The target is cysteine dioxygenase from Actinomycetota.

Target sequence: MTADLLEHARRLAAHPGRWPVQPRFDTEERWYARLSAGPDHEAWLLTWQPGHDTEWHDHGGSAGAFLVVSGRLREDTPNGSRRLTADMGRQFGARHIHRVINDGAAPAVSLHVYAPALTMMTRYDMIGGDLRVRSVERAGADW

Starting minibinder sequence: QRLPFADRPFNEDDFDPELFERYLEWVREEFPELTEEEARAYAKYLIAATSGGPGSRFYADIG

Folding the sequences together gives this model.
């Protein structure tokens, strides 16, 4: 069950009217809402105005998936980039490093699932083609 | 430790009442096995990390 994280995201996407909140696009930063959490997983609903991005990061040893619900997103990894539009998604393993950006002209919505629930996240700077650790954040200390 | 909220000291007064009720309804539907006390605690836990919640700053880079 937890090994099919993209399918979990698709289940959540199937009935957006049931979500406890609806996506918002009127915030300066990315908007997010947690939809579920437990020791073995967590799930999030995110919005992206044009130009919104993550920084380069990993997931602290958690595997994950994200699904674009509307709009489009670009995922960058050290080995290349890919564009994802509505109903497309990615599943990734425990050591995945990426950044995600809305490089389009319209807002985007995505669902993200992590297994186990996030406990740590390392942020990186990309300098001259190399990833350099900038910070490490940990569950229990910061949330 | 089946649920992550057992040790979190959140009060219902810390949250928008309308938002809390929507999350509580969501939790009851998604996790019907929870008692009322458990459902309320879980709802508080979920909202805390949502944008504008007490812990939301930490999650700004998720993705």
């Amino acid at each position: 069950m937890t090994a099919d994280l993209l399918e979990h995201a698709r289940r959540l996407a199937a009935h957006p009217g049931r979500w406890p909140v609806q996506p918002r696009f009127d915030t300066e930063e990315r908007w997010y809402a947690r939809l579920s959490a437990g020791p073995d997983h967590e799930a999030w609903l995110l919005t992206w105005q044009p130009g919104h991005d993550t920084e380069w990061h990993d997931h602290g040893g958690s595997a994950g998936a994200f699904l674009v619900v509307s709009g489009r997103l670009r995922e960058d990894t050290p080995n290349g980039s890919r564009r994802l539009t509505a109903d497309m998604g990615r599943q990734f393993g425990a050591r995945h490093i990426h950044r995600v950006i809305n490089d389009g002209a319209a807002p985007a919505v995505s669902l993200h699932v992590y297994a186990p629930a996030l406990t740590m996240m390392t942020r990186y700077d990309m300098i001259g083609g190399d990833l350099r650790v900038r910070s490490v954040e940990r569950a229990g200390a910061d949330w | 430790q089946r649920l992550p909220f057992a040790d979190r000291p959140f009060n219902e007064d810390d949250f928008d009442p309308e938002l809390f009720e929507r999350y509580l309804e969501w939790v009851r539907e998604e996790f019907p096995e929870l008692t009322e006390e458990e459902a309320r605690a879980y709802a508080k836990y979920l909202i805390a990390a949502t944008s504008g919640g007490p812990g939301s700053r930490f999650y700004a880079d998720i993705g």

All structures and binding effects described here come from computational prediction, not from laboratory measurement.

## Mutant 1

Leu46Ile + Asp61Glu + Ile62Met weakens predicted binding relative to the starting design, which remains the current lead. In the binder's second helix, Ile46 covers the same target residues as leucine, Arg34 to Ser36. In the C-terminal tail, Met62 adds contacts with target Tyr32 and Met121, but the longer Glu61 loses aspartate's salt bridge to target Arg123 while staying near the like-charged target Glu55. Extra packing apparently cannot offset the disturbance.

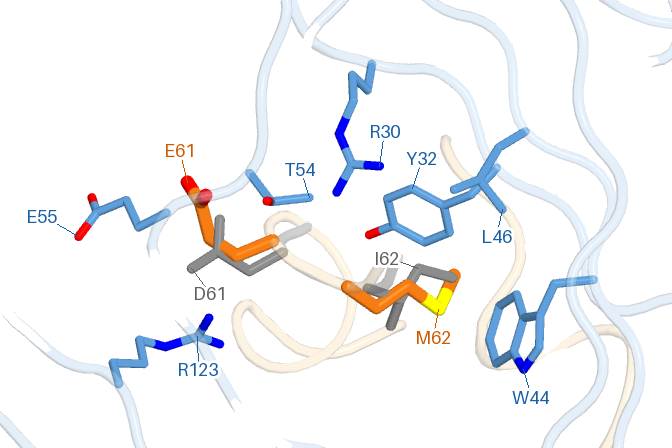
Ile62Met and Asp61Glu near target Tyr32, Trp44, Glu55 and Arg123, with old side chains gray, new ones orange and target residues blue. Dashes in these pictures mark polar contacts in a single prediction; the description keeps to bonds found in a majority of the models.

## Mutant 2

With Trp26Val + Tyr59Trp + Gly63Ser, predicted affinity decreases sharply. No reliable bound structure emerges, so only the old contacts offer clues. Trp26, in the binder's first helix, rests on target Leu12 and Arg18 to Pro20 and hydrogen-bonds to the backbone of target Leu35. Valine is too short for that role and has no side-chain donor, although enlarging the two tail residues could also contribute.

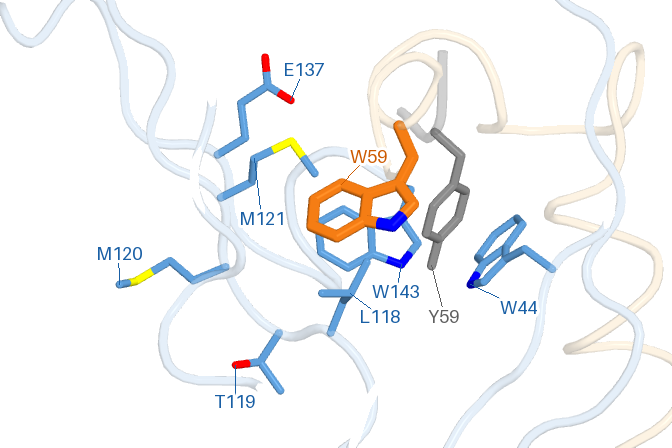
Tyr59Trp with target Trp44, Leu118, Met121 and Trp143.

## Mutant 3

Predicted binding is weaker for Glu30Gln + Ser51Ile + Tyr59Leu. Neutralizing binder Glu30 removes its salt bridges to target Arg11 and Arg18. Just past the second helix, Ile51 gives up serine's packing on target Trp31 and its hydrogen bonds to target Tyr32. Leu59 still touches Tyr32 but loses target Trp44 and the hydrogen bond to target Arg34. All three remove polar interactions, so any could be responsible.

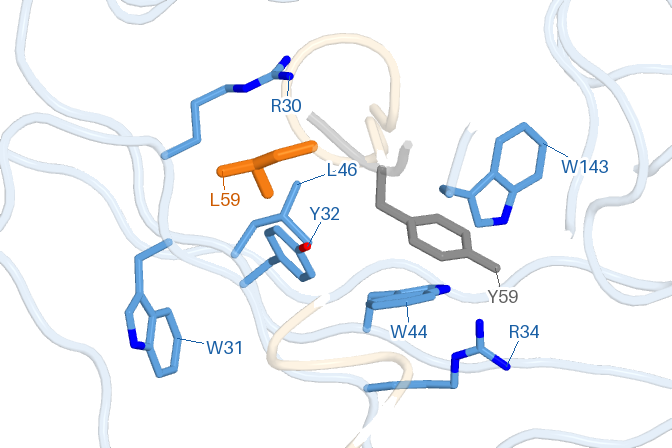
Tyr59Leu with target Tyr32, Arg34 and Trp44.

## Mutant 4

Gln1Met + Leu46Phe causes a large decrease in predicted affinity. The binder's N-terminal methionine settles against target Pro39, which glutamine only grazes. Phe46 keeps leucine's contacts and extends to target Ala37, while binder Tyr42 loses both its packing and its hydrogen bond there. The bulky ring may be displacing a useful neighbor.

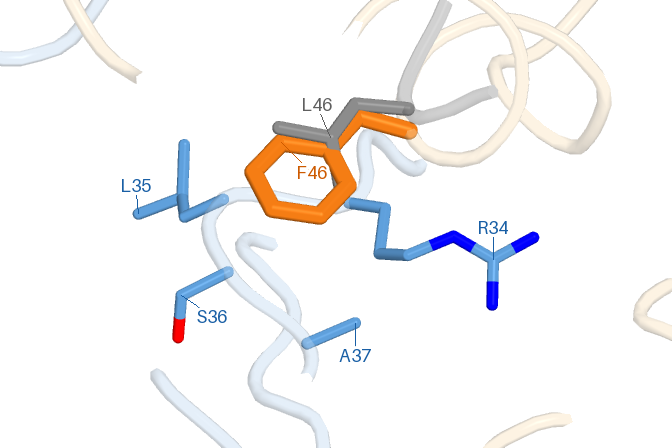
Leu46Phe against target Arg34, Leu35, Ser36 and Ala37.

## Mutant 5

For Tyr45Trp + Tyr59Lys, predicted binding is weaker. Trp45, in the second helix, still lies on target Arg34 and Ala37, but its hydrogen bond to Arg34 comes from the backbone instead of the side chain. Lys59 trades tyrosine's contacts with target Trp44 and Arg34 for target Asp142 and Trp143. The salt bridge from binder Asp61 also disappears, suggesting a less well seated tail.

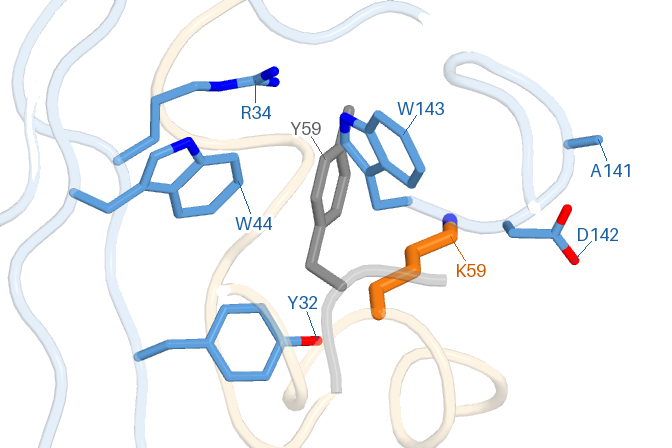
Tyr59Lys with target Tyr32, Arg34, Trp44, Asp142 and Trp143.

## Mutant 6

Predicted affinity decreases with Glu29Leu + Phe58Leu + Gly63Lys. Leu29 cannot replace the first helix's salt bridge from Glu29 to target Arg18, and Leu58 leaves the phenylalanine's spot on target Glu137. Lys63 loses the hydrogen bonds that the terminal glycine's backbone makes to target His98 and Tyr114, perhaps because a long side chain does not fit there. The binder also shifts on the target.

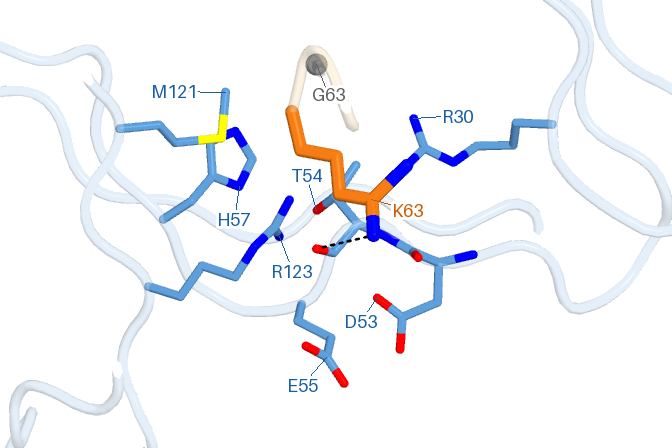
Gly63Lys with target Arg30, Asp53, Glu55 and His57.

## Mutant 7

Pro4Ala + Ile62Leu leaves predicted binding essentially unchanged, and the starting design stays the current lead. Ala4, in the N-terminal loop, loses proline's contact with target Gly38. Leu62 keeps the backbone hydrogen bond to target Arg30 and the packing on target Trp44 and Leu46, exchanging Leu118 for Tyr32 and Tyr114. This hydrophobic pocket seems to accept either isomer.

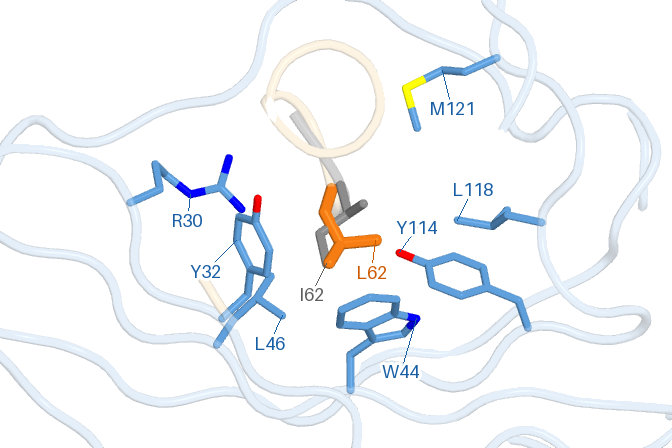
Ile62Leu among target Tyr32, Trp44, Leu46, Tyr114 and Leu118.

## Mutant 8

Tyr42Phe + Ser51Gln gives weaker predicted binding. In the second helix, Phe42 still touches target Ala37 but lacks the hydroxyl that bonds to its backbone. Gln51 retains the backbone pairing with target Tyr32, yet loses serine's side-chain hydrogen bond and its contact with target Trp31. Both substitutions remove a hydroxyl that grips the target's main chain, a plausible source of the decline.

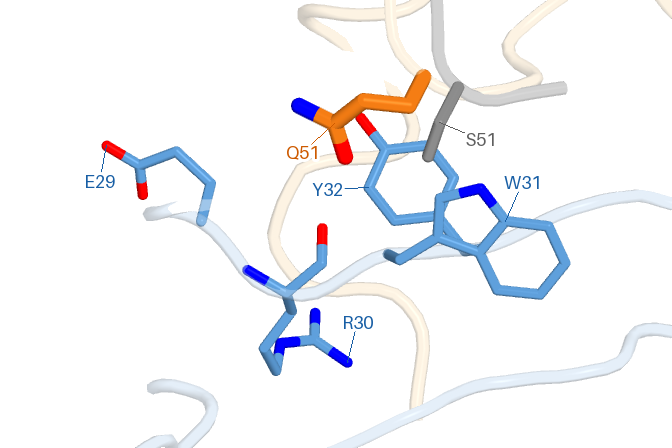
Ser51Gln beside target Arg30, Trp31 and Tyr32.

## Mutant 9

Predicted binding is much weaker with Phe31Leu + Ser56Tyr, and the complex cannot be modelled with confidence. In the current lead, binder Phe31 follows the first helix and touches target Ser36, while the tail's Ser56 sits against target Tyr32 and bonds to it through its backbone. A ring at 56 might crowd that close approach, but the cause is unresolved.

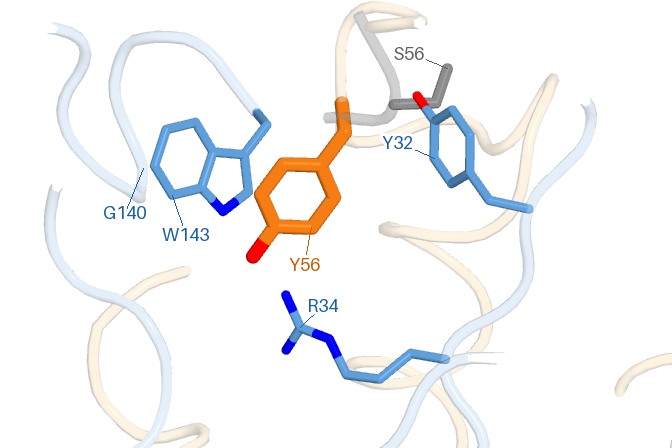
Ser56Tyr with target Tyr32, Arg34 and Trp143.

## Mutant 10

With Trp26Tyr + Thr50Ser, predicted affinity increases, and this mutant becomes the current lead. Tyr26 preserves tryptophan's contact with target Pro20 and its hydrogen bond to the backbone of target Leu35. It now also packs on Leu35, while leaving target Leu12, Arg18 and Trp19. Ser50, just after the second helix, matches threonine by touching target Ala33 and bonding to the backbone of target Arg34.

Binder Ser51 and Asp61 gain hydrogen bonds to the backbones of target Arg30 and Glu55, respectively, although binder Glu30 loses target Arg11. Smaller side chains with the same bonding ability may let the binder settle better, but neither substitution can be credited alone.

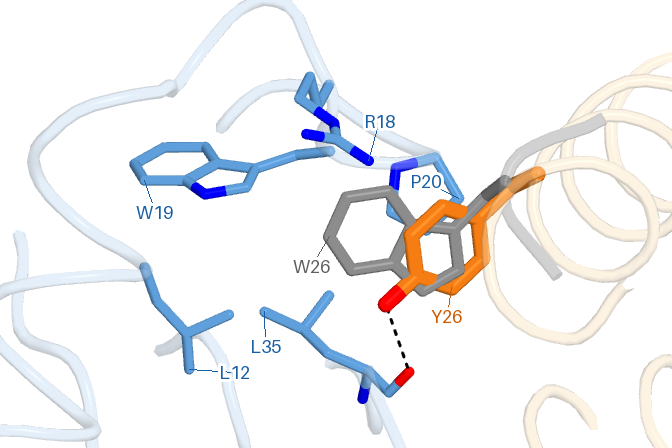
Trp26Tyr with target Leu12, Arg18, Trp19, Pro20 and Leu35.

## Mutant 11

Ser51Lys + Ile62Leu makes predicted binding far weaker than the current lead's. Lys51 touches target Glu29 and Tyr32 but loses every hydrogen bond that serine makes, along with the contact with target Trp31. Leu62 retains most of its pocket, missing only target Leu118. Since mutant 7 tolerates Leu62, lysine is the likelier cause.

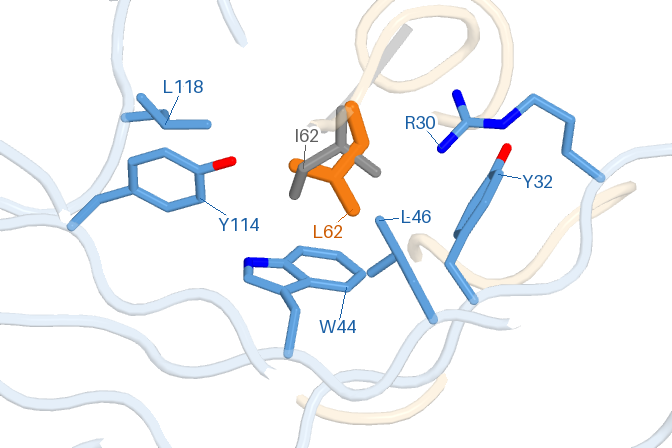
Ile62Leu with target Arg30, Tyr32, Trp44, Tyr114 and Leu118.

## Mutant 12

Predicted affinity decreases steeply for Glu30Asp + Asp61Trp, with no dependable placement of the binder. Shortening binder Glu30 could pull its charge away from target Arg18. Asp61 occupies a polar site among target Thr54, Glu55 and Arg123, where a large indole may not fit. Without a credible structure, both explanations are tentative.

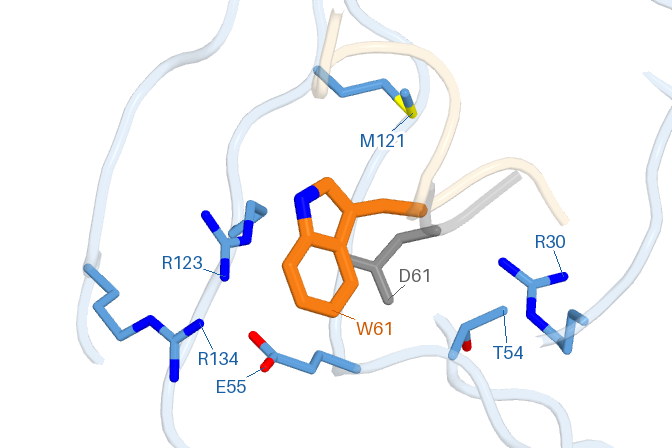
Asp61Trp with target Arg30, Thr54, Glu55 and Arg123.

## Mutant 13

Ser51Asn + Pro54Glu weakens predicted binding. Asn51 preserves serine's hydrogen bonds and its packing on target Trp31, and binder position 54 has no lasting target contact as either residue. These contacts do not explain the result. Removing proline may loosen the loop, which would fit binder Ser56 losing its packing on target Tyr32.

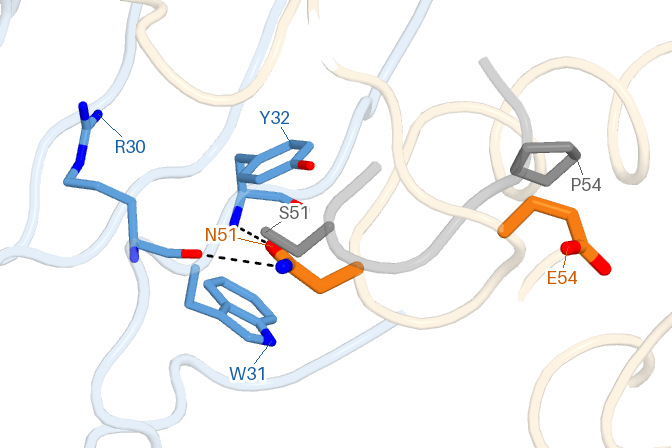
Ser51Asn and Pro54Glu with target Arg30, Trp31 and Tyr32.

## Mutant 14

For Tyr23Arg + Ala60Asn, predicted binding is much weaker. In the first helix, Arg23 keeps tyrosine's contact with target Val21 and its bond to the backbone of target Arg34, but leaves target Pro20. Binder Tyr26 and Leu46 both lose hold of target Leu35. Asn60 adds a hydrogen bond to target Arg123, so the more visible damage surrounds position 23, whose ring may organize the neighboring side chains.

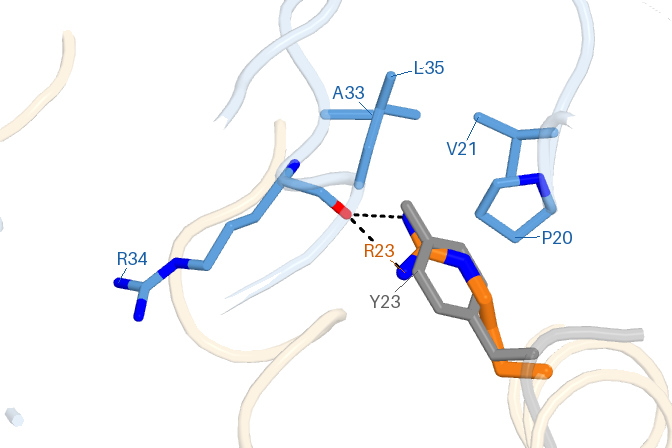
Tyr23Arg with target Pro20, Val21, Arg34 and Leu35.

## Mutant 15

Predicted binding is stronger with Ala49Gly + Gly55Met + Asp61Asn, which becomes the current lead. Gly49, at the end of the second helix, gives up alanine's packing on target Trp44. Met55 provides a hydrophobic side chain against target Trp143, which glycine hardly reaches. Asn61 still touches target Thr54 and Arg123, but loses the salt bridge to Arg123 and the hydrogen bond to target Glu55.

Being neutral, asparagine also avoids repulsion from Glu55. That relief or the new methionine contact could explain the gain. Either way, the salt bridge appears dispensable, so its loss alone is a doubtful explanation for mutants 1 and 5.

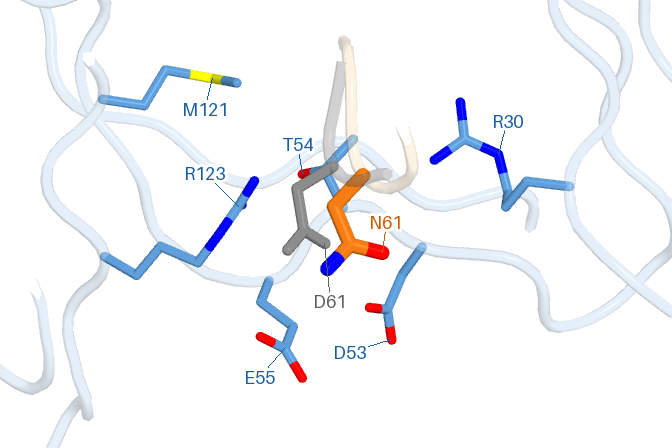
Asp61Asn with target Thr54, Glu55 and Arg123.

## Mutant 16

Arg8Tyr + Ser51His leaves predicted affinity about the same, so the current lead is kept. Tyr8 loses arginine's contact with target Trp143, which binder Pro9 picks up. His51 lacks serine's side-chain hydrogen bond but maintains the backbone pairing with target Tyr32 and spreads over target Thr27, Glu29 and Trp31. A larger residue can evidently fit here, perhaps because added packing compensates.

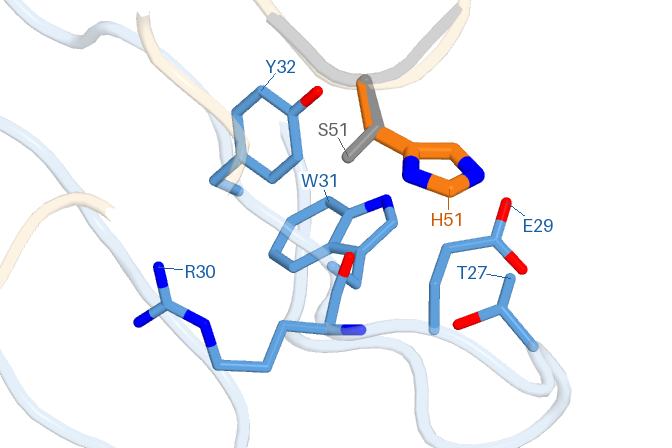
Ser51His with target Thr27, Glu29, Trp31 and Tyr32.

## Mutant 17

With Ser51Pro + Met55Ile, predicted affinity decreases greatly. Ile55 touches target Trp143 as methionine does. Pro51, however, has neither a backbone NH nor a hydroxyl, and both hydrogen bonds to target Tyr32 vanish. Binder Ser50 also loses target Ala33 and Arg34, suggesting that proline disrupts how this segment lies along the target strand.

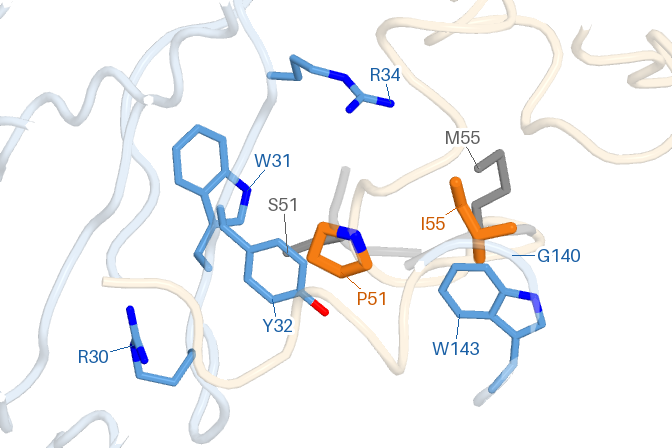
Ser51Pro and Met55Ile with target Trp31, Tyr32 and Trp143.

## Mutant 18

Predicted binding is weaker for Arg22Met + Thr50 restored by Ser50Thr. In the first helix, Met22 exchanges arginine's hydrogen bond to the backbone of target Pro20 for packing on target Val21. Thr50 touches target Ala33 but misses the backbone of target Arg34, and binder Tyr26 and Leu46 lose packing on target Leu35. Threonine does make the Arg34 bond in the starting design, so its methyl group alone may not be the problem.

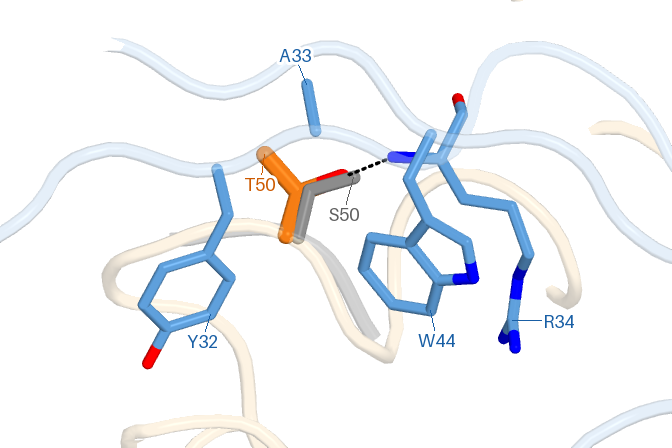
Ser50Thr with target Tyr32, Ala33, Arg34 and Trp44.

## What the predictions favor

The best design is mutant 15, carrying Trp26Tyr + Ala49Gly + Thr50Ser + Gly55Met + Asp61Asn. Its interface is modelled with confidence, and its predicted binding is much stronger than the starting design's.

Final sequence: QRLPFADRPFNEDDFDPELFERYLEYVREEFPELTEEEARAYAKYLIAGSSGGPMSRFYANIG

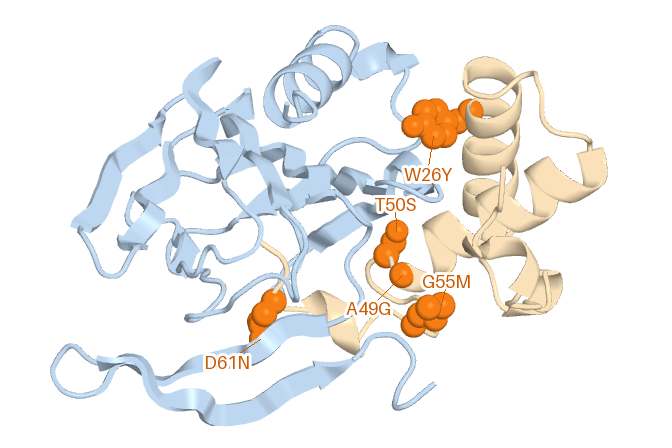
The final complex, with the target pale blue, the binder pale orange and side chains that differ from the start as orange spheres.

The predictions favor a binder that hydrogen-bonds to the exposed backbone of the target strand from Tyr32 to Ala37. Binder tyrosines 23, 26 and 42 combine that bonding with ring packing, and serines 50 and 51 supply it at close range. Position 51 needs its backbone NH, though histidine is tolerated. Binder Leu46 and Tyr45 cover the same strand, while Arg22 and Glu30 secure the first helix at target Pro20 and Arg18.

In the binder's tail, the favored pattern is methionine at 55 against target Trp143, a small residue at 56, phenylalanine at 58, and tyrosine at 59 against target Tyr32, Arg34 and Trp44. A compact polar residue suits position 61 between target Glu55 and Arg123. Isoleucine, or possibly leucine, fills the hydrophobic pocket at 62, and Gly63 reaches target His98 and Tyr114.

Because every mutant combines substitutions, individual preferences remain inferences. The predictions argue against aromatic bulk at binder positions 46, 56 and 61, proline or lysine at 51, losing the rings at 23, 26 and 59, and adding a side chain at 63.